Designing a minibinder for Helicobacter dihydroneopterin aldolase/epimerase

How can a small protein grip a surface crowded with charges? This site, on a Helicobacter dihydroneopterin aldolase/epimerase domain-containing protein, mixes glutamates, arginines and lysine with a few nonpolar side chains, and a binder must compensate for the water it displaces from them. All structures and outcomes here are computed predictions rather than measurements.

Target sequence: MEYVIFLEDWILEVVIGILPFEREKRQKIKLEGEFCYFKNQGESFLDYRELREFFKEAFLNEFGLLEEALEYFSKEIPKRFSQIQSYKITITKLEIFEDCKVAMQISHKIC

Starting binder, 69 residues: GNPTEDVEITPLQEMSADALRERARANPARARLYVSRLEKNLRKSEYSEKTKAAKRRIIRIFKRILAEQ

This is the structural model for those sequences.
Amino acid sequence: MEYVIFLEDWILEVVIGILPFEREKRQKIKLEGEFCYFKNQGESFLDYRELREFFKEAFLNEFGLLEEALEYFSKEIPKRFSQIQSYKITITKLEIFEDCKVAMQISHKIC
Amino acid sequence: GNPTEDVEITPLQEMSADALRERARANPARARLYVSRLEKNLRKSEYSEKTKAAKRRIIRIFKRILAEQ
């Protein structure tokens, strides 16, 4: 059986970005993701609380570029969550401009 | 549920020395990743001297515990 977990509208305050004011002050970002996994009868469901903890721990790294954060996720997710077959993750900077938001997405498509 | 409330994450710089030691002992692999990132950030970013000192403190504490492994 194939399942998808959605993380939606998750607001975090994190240090991210390469601009001088971004390096020492947290900013609000939105994290959204879709995580496709396969579960056979008798196997455990993927615990979405572990996904939340993974991302909270990851942002303690104070990434620079959004790409750096997304690349970190791409390297670490396969190591931590063997059930995940594919994912799509979007980070949105909510406060960088008064009149627009900037987002970046990584997609790993095996499902 | 998922209310509109923001969730705050305790930064490493705000943790006590004992909390940092406990974190490094509990997950040395994670602590190594933090050290690597902190060292990279110190080389590539412009920080105040206060922030540099705070980050070097975290690195020092983590490295001491990792050497005990």

Each design is compared with the parent sequence, the best so far. Residues belong to the binder unless marked as the target's.

1. Q: Predicted verdict on D6E+L12I? A: Highly detrimental. In the parent sequence, loop residue Asp6 pairs with target Lys28, though close to target Glu13, and Leu12 in helix 1 rests against target Leu60. The variant cannot be placed reliably, so contacts cannot assign the blame.

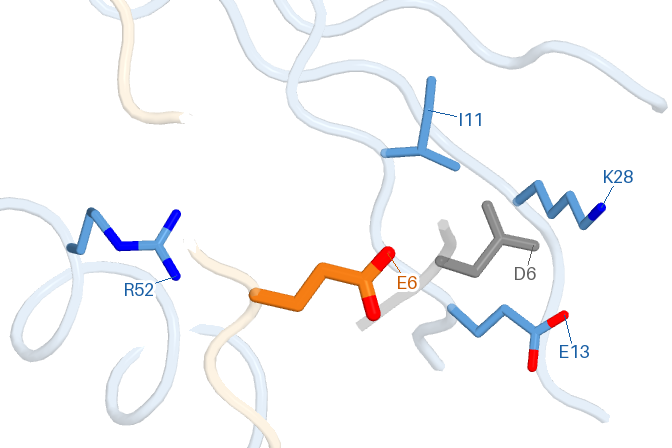
D6E on the parent's pose, with the old side chain gray, the new one orange, and target Ile11, Glu13, Lys28 and Arg52 blue. The close-ups each come from a single predicted structure, whose polar contacts are dashed; a bond that most other predictions lack is treated as absent in the text.

2. Q: What is the predicted effect of V7M+Y34I on binding? A: Strongly negative. Loop residue Val7 only grazes the target, whereas Tyr34 in helix 3 hydrogen-bonds to target Glu57 and covers target Leu60 and Asn61. Losing tyrosine's reach and hydroxyl is a plausible cause, but neither substitution is isolated and no dependable pose emerges.

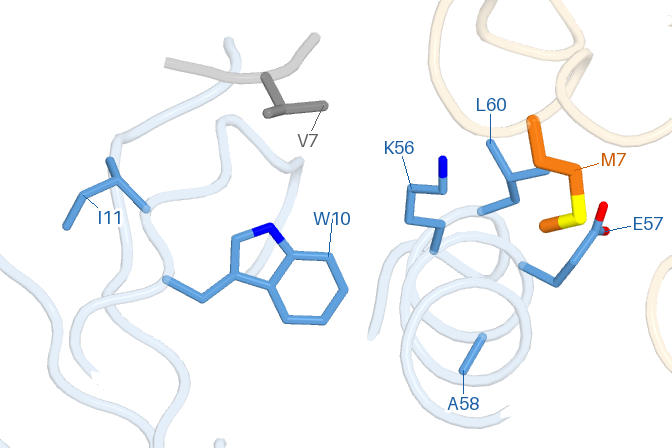
V7M on the parent's pose, near target Trp10, Ile11, Lys56 and Leu60.

3. Q: Is D6I+E8P+S45Y predicted to weaken or strengthen binding? A: Strengthen it greatly, and this becomes the parent sequence. All three positions lie in loops. Asp6 and Glu8 both sit near target Glu13; in their place, Ile6 leans on target Ile11 and Lys28, giving up a salt bridge, and Pro8 brushes target Arg26. Tyr45 trades serine's hydrogen bond to target Arg23 for packing against target Ile18 and Arg23. Reduced repulsion and added packing may both contribute.

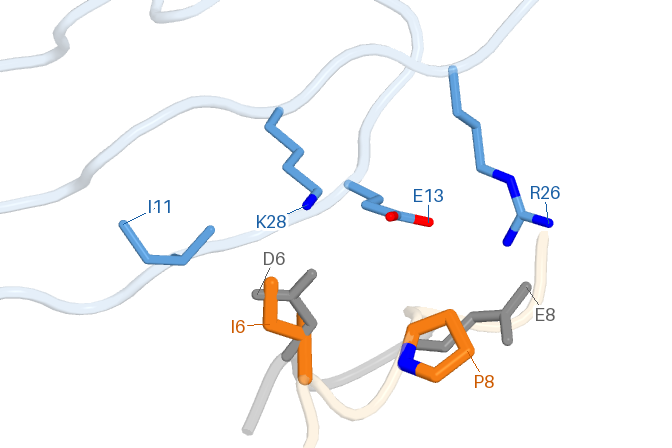
D6I+E8P beside target Ile11, Glu13, Arg26 and Lys28.

4. Q: Suppose Y34W is present. Is a poorer binder expected? A: Yes, a poorer one. Tryptophan still meets target Leu60 but loses tyrosine's hydrogen bonds to target Glu57 and its contact with target Asn61. The larger ring probably suits this spot less well, and gains elsewhere, including a salt bridge from Glu14 to target Arg26, do not compensate.

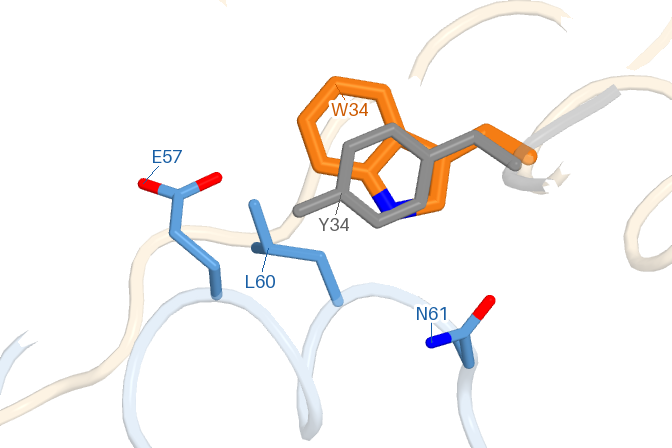
Y34W beside target Glu57, Leu60 and Asn61.

5. Q: Predicted verdict on P11A+Y47L+T51R? A: Highly detrimental. In helix 1, Ala11 loses proline's contact with target Arg26. Loop residue Tyr47 hydrogen-bonds to target Arg23 and lies against target Arg23 and Glu24, which leucine hardly reaches. In helix 4, Arg51 replaces threonine's hydrogen bond to target Glu24 with a salt bridge and a bond to its backbone. The pose also shifts, so losing Tyr47 is only one suspect.

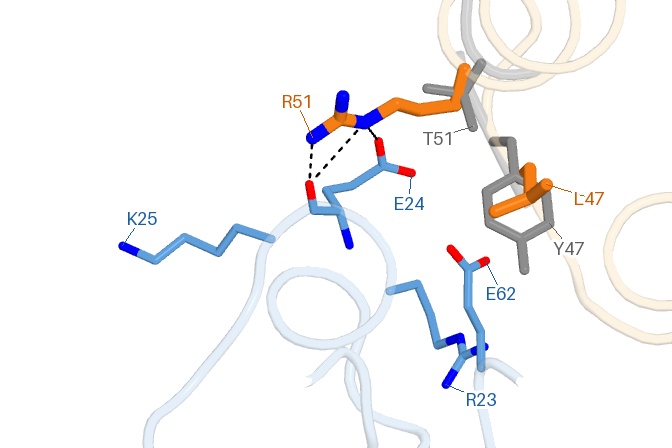
Y47L+T51R beside target Arg23, Glu24, Lys25 and Glu62.

6. Q: What is the computed effect of P11E on binding? A: Positive, and it is carried forward. Glu11 makes less contact with target Arg26 than proline does, but the binder shifts, moving Ile6 from target Lys28 onto the target's helical Lys56, Glu57 and Leu60. Removing proline's backbone constraint may therefore matter more than adding a charge.

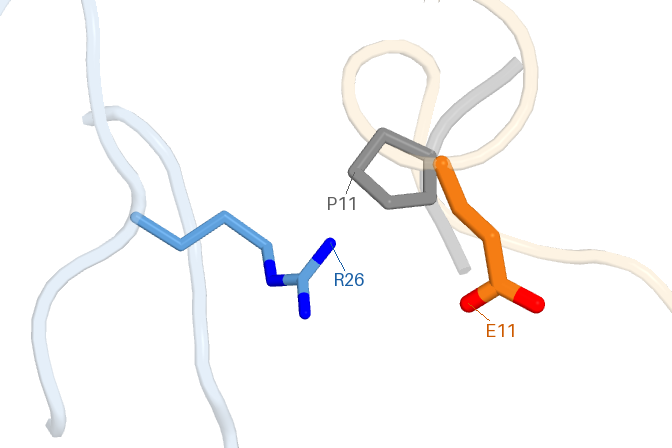
P11E near target Arg26, with the earlier binder laid onto the new pose.

7. Q: Does I9E+Y47F weaken or strengthen modelled binding? A: It weakens it greatly. Ile9 in helix 1 sits against target Leu60, whereas Glu9 brings a negative charge near target Glu62. Phe47 keeps ring contact with target Arg23 but lacks the hydroxyl that bonds to target Arg23 and Glu62. Either substitution could be costly.

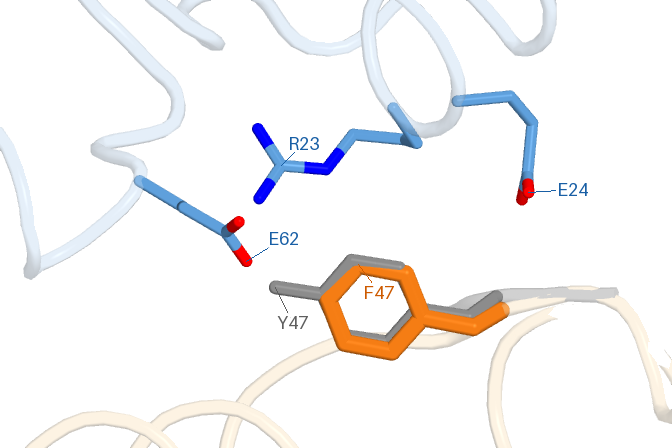
Y47F beside target Arg23, Glu24 and Glu62.

8. Q: Suppose I6V+L33Y+Y34F is present. Is the binder predicted to be poorer? A: Yes, much poorer. The shorter Val6 retains target Leu60 but loses target Lys56 and Glu57. In helix 3, Tyr33 exchanges leucine's packing against target Glu57 and Leu60 for a hydrogen bond to target Asn61. Phe34 touches target Leu60, as tyrosine does in this pose. Ile9 also leaves that leucine, suggesting that thinner nonpolar coverage contributes.

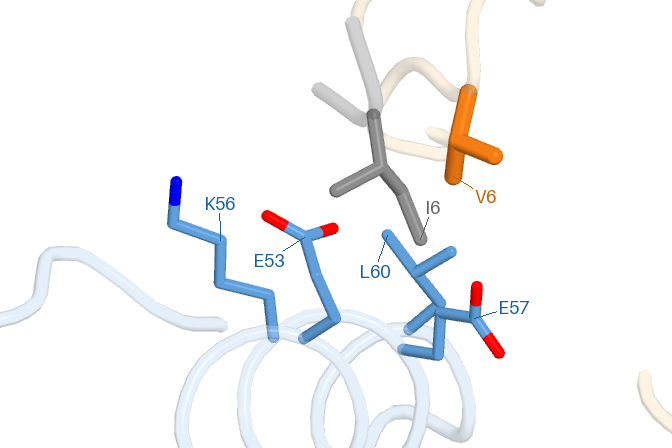
I6V beside target Glu53, Lys56, Glu57 and Leu60.

9. Q: Computed verdict on V7I+R37I+T51H? A: Neutral, so the parent sequence stays. Position 7 skims target Leu60 with either side chain. Ile37 in helix 3 keeps arginine's contact with target Leu60 and adds target Asn61, while His51 touches target Glu24 without threonine's hydrogen bond. These effects may be small or may cancel.

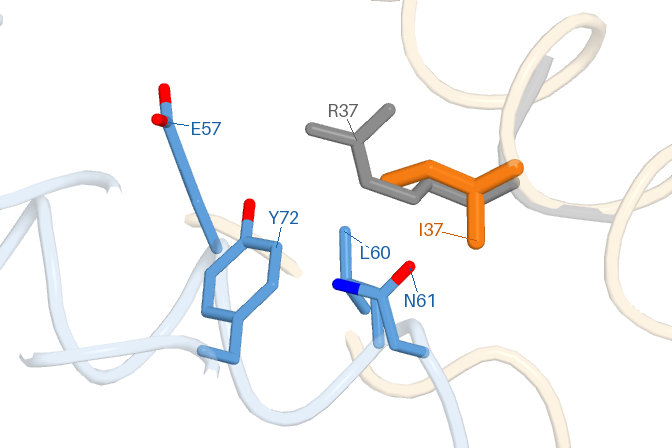
R37I beside target Glu57, Leu60, Asn61 and Tyr72.

10. Q: What is the expected effect of R37I+L38I on binding? A: Positive, and both join the parent sequence. Ile37 again extends contact from target Leu60 to Asn61, where a compact nonpolar group plausibly fits better than flexible arginine. Its helix neighbour at position 38 makes no lasting target contact before or after, but could act indirectly, so the credit stays with the pair.

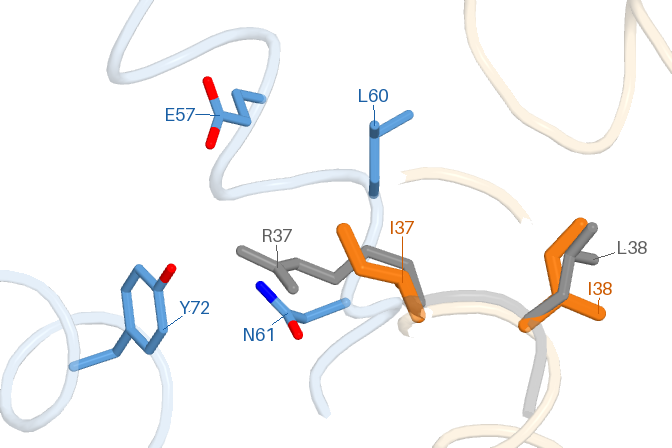
R37I+L38I with target Glu57, Leu60, Asn61 and Tyr72.

11. Q: Does P8A+L33R weaken or strengthen predicted binding? A: Neither; it is steady, and the pair is not kept. Ala8 loses most of proline's contact with target Arg26, which Glu11 now leans against. Arg33 replaces leucine's packing against target Glu57 with a salt bridge, apparently an even exchange overall.

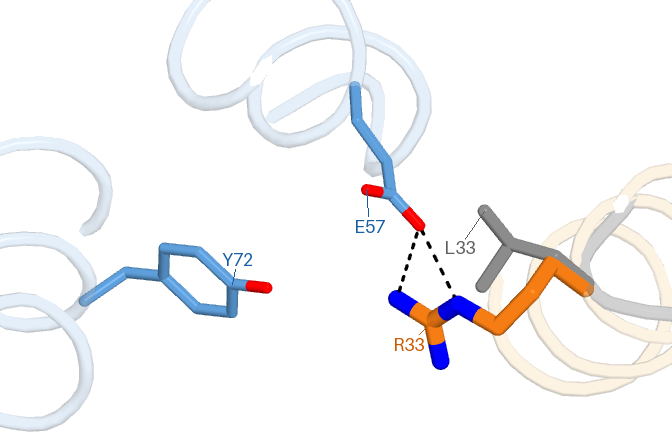
L33R beside target Glu57 and Tyr72.

12. Q: With P8Q+R30H+Y34W present, is a poorer binder expected? A: Yes. Gln8 keeps proline's contact with target Arg26 and adds target Val14, while position 30 in helix 3 stays off the interface. Trp34 meets target Leu60 as tyrosine does, but Ile9 loses that leucine and Ile6 loses target Lys56. Tryptophan's bulk is a reasonable suspect, since Y34W alone is unfavorable in design 4.

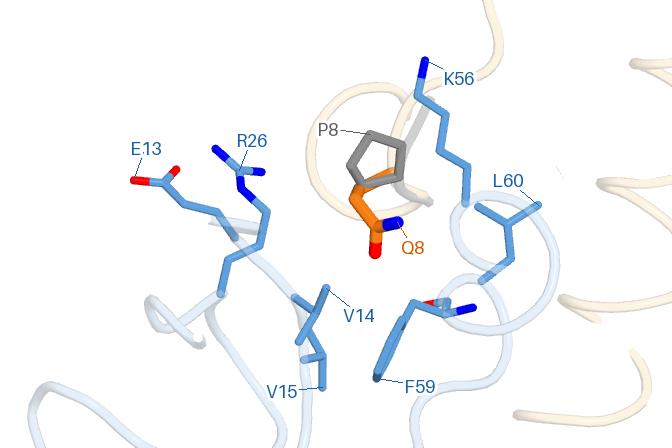
P8Q near target Glu13, Val14, Val15, Arg26 and Leu60.

13. Q: Predicted verdict on E11D+E46R? A: Neutral, leaving the parent sequence unchanged. Glu11 by now forms a salt bridge with target Arg26, and the shorter aspartate preserves it. Loop position 46 only brushes target Arg23 with either charge, which may explain why the reversal is tolerated.

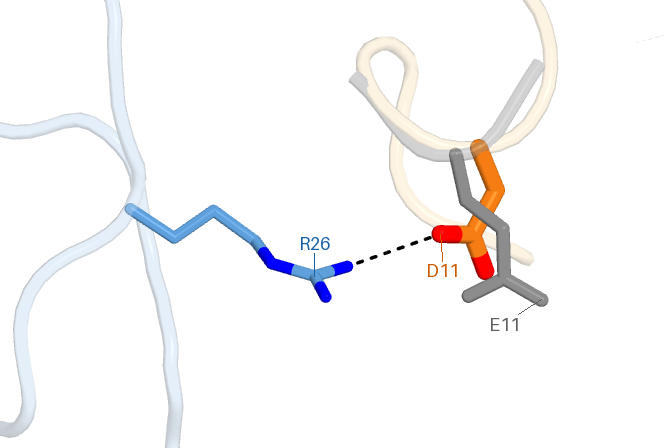
E11D beside target Arg26.

14. Q: What is the modelled effect of K44I+S48L on binding? A: Strongly negative. Lys44 in helix 3 has only a glancing contact with target Glu68, which isoleucine loses. Loop residue Ser48 hydrogen-bonds to target Glu24 through both backbone and side chain, whereas Leu48 lies against target Ile18 and Arg23 instead. Tyr45 also loses target Arg23, and Ile9 loses target Leu60. Removing the small polar anchor is the likelier cause, though it is not isolated.

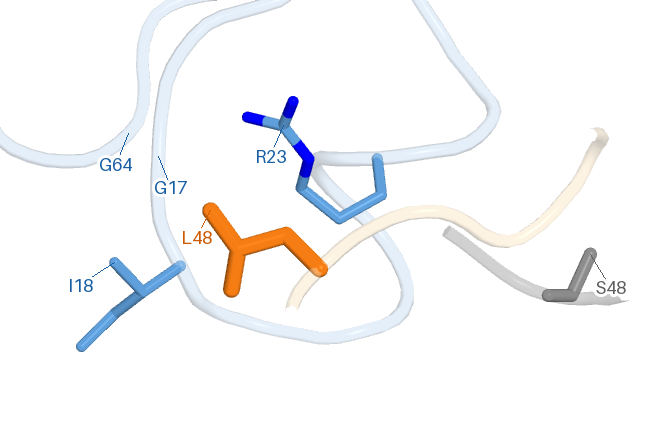
S48L near target Gly17, Ile18, Arg23 and Gly64, with the earlier binder laid onto the new pose.

15. Q: Does V7I weaken or strengthen computed binding? A: Neither, so valine stays. Both side chains only graze target Leu60, and the extra carbon seems to find nothing to fill.

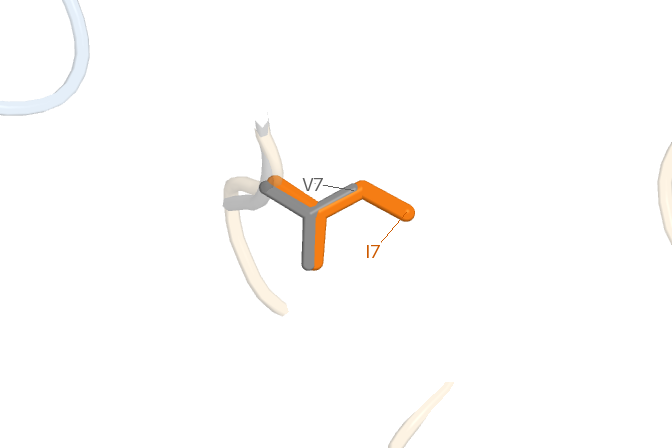
V7I, with no target residue close enough to draw.

16. Q: Suppose E11A+T51S is present. Is a poorer binder predicted? A: No, one about as good, and the parent sequence stands. Ala11 gives up the salt bridge to target Arg26, and Ser51 loses threonine's hydrogen bond to target Glu24. Both interactions appear dispensable, which fits the idea that design 6 benefits from losing proline.

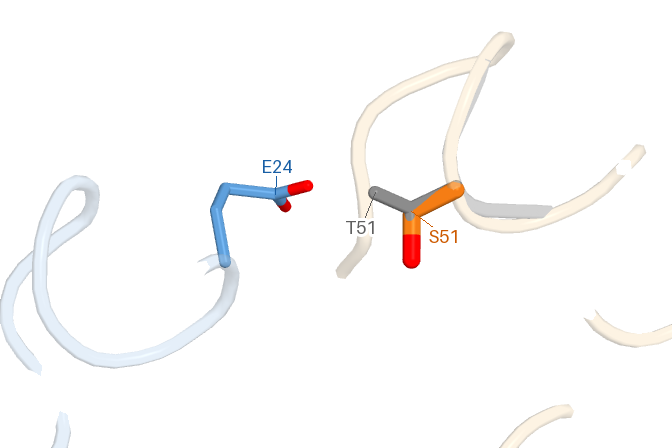
T51S beside target Glu24.

The best overall is design 10, which carries D6I+E8P+P11E+R37I+L38I+S45Y. It is predicted to bind far better than the start, with a confidently modelled interface.

Final sequence: GNPTEIVPITELQEMSADALRERARANPARARLYVSIIEKNLRKYEYSEKTKAAKRRIIRIFKRILAEQ

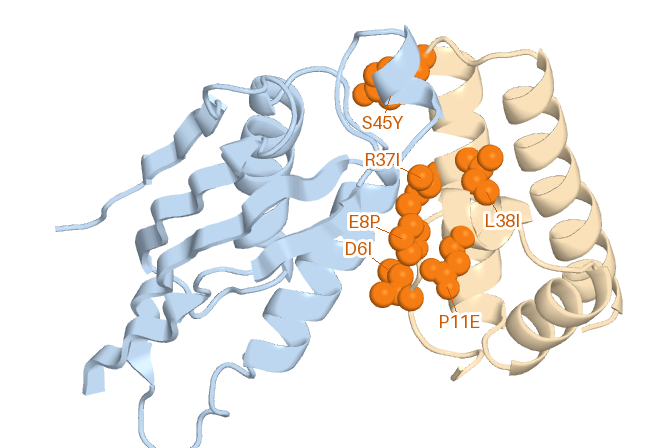
The final complex, with the target pale blue, the binder pale orange and side chains that differ from the start as orange spheres.

The predictions favor nonpolar coverage of the target helix around its Leu60, supplied by isoleucines at binder positions 6, 9 and 37 and by Tyr34. They also favor hydroxyl-bearing side chains facing the charged patch. Tyr45 lies against target Arg23, Glu62 and Phe63 while bonding to target Gly64 and Glu68, Tyr47 bonds to target Arg23 and Glu62, and Ser48 holds target Glu24. Binder positions 7, 11, 46 and 51 allow some variety.

The predictions disfavor proline at 11 and tryptophan at 34. Less certainly, because the evidence comes from combined substitutions, they argue against acids at 6, 8 and 9, a smaller side chain at 6, and removing the hydroxyls at 47 and 48.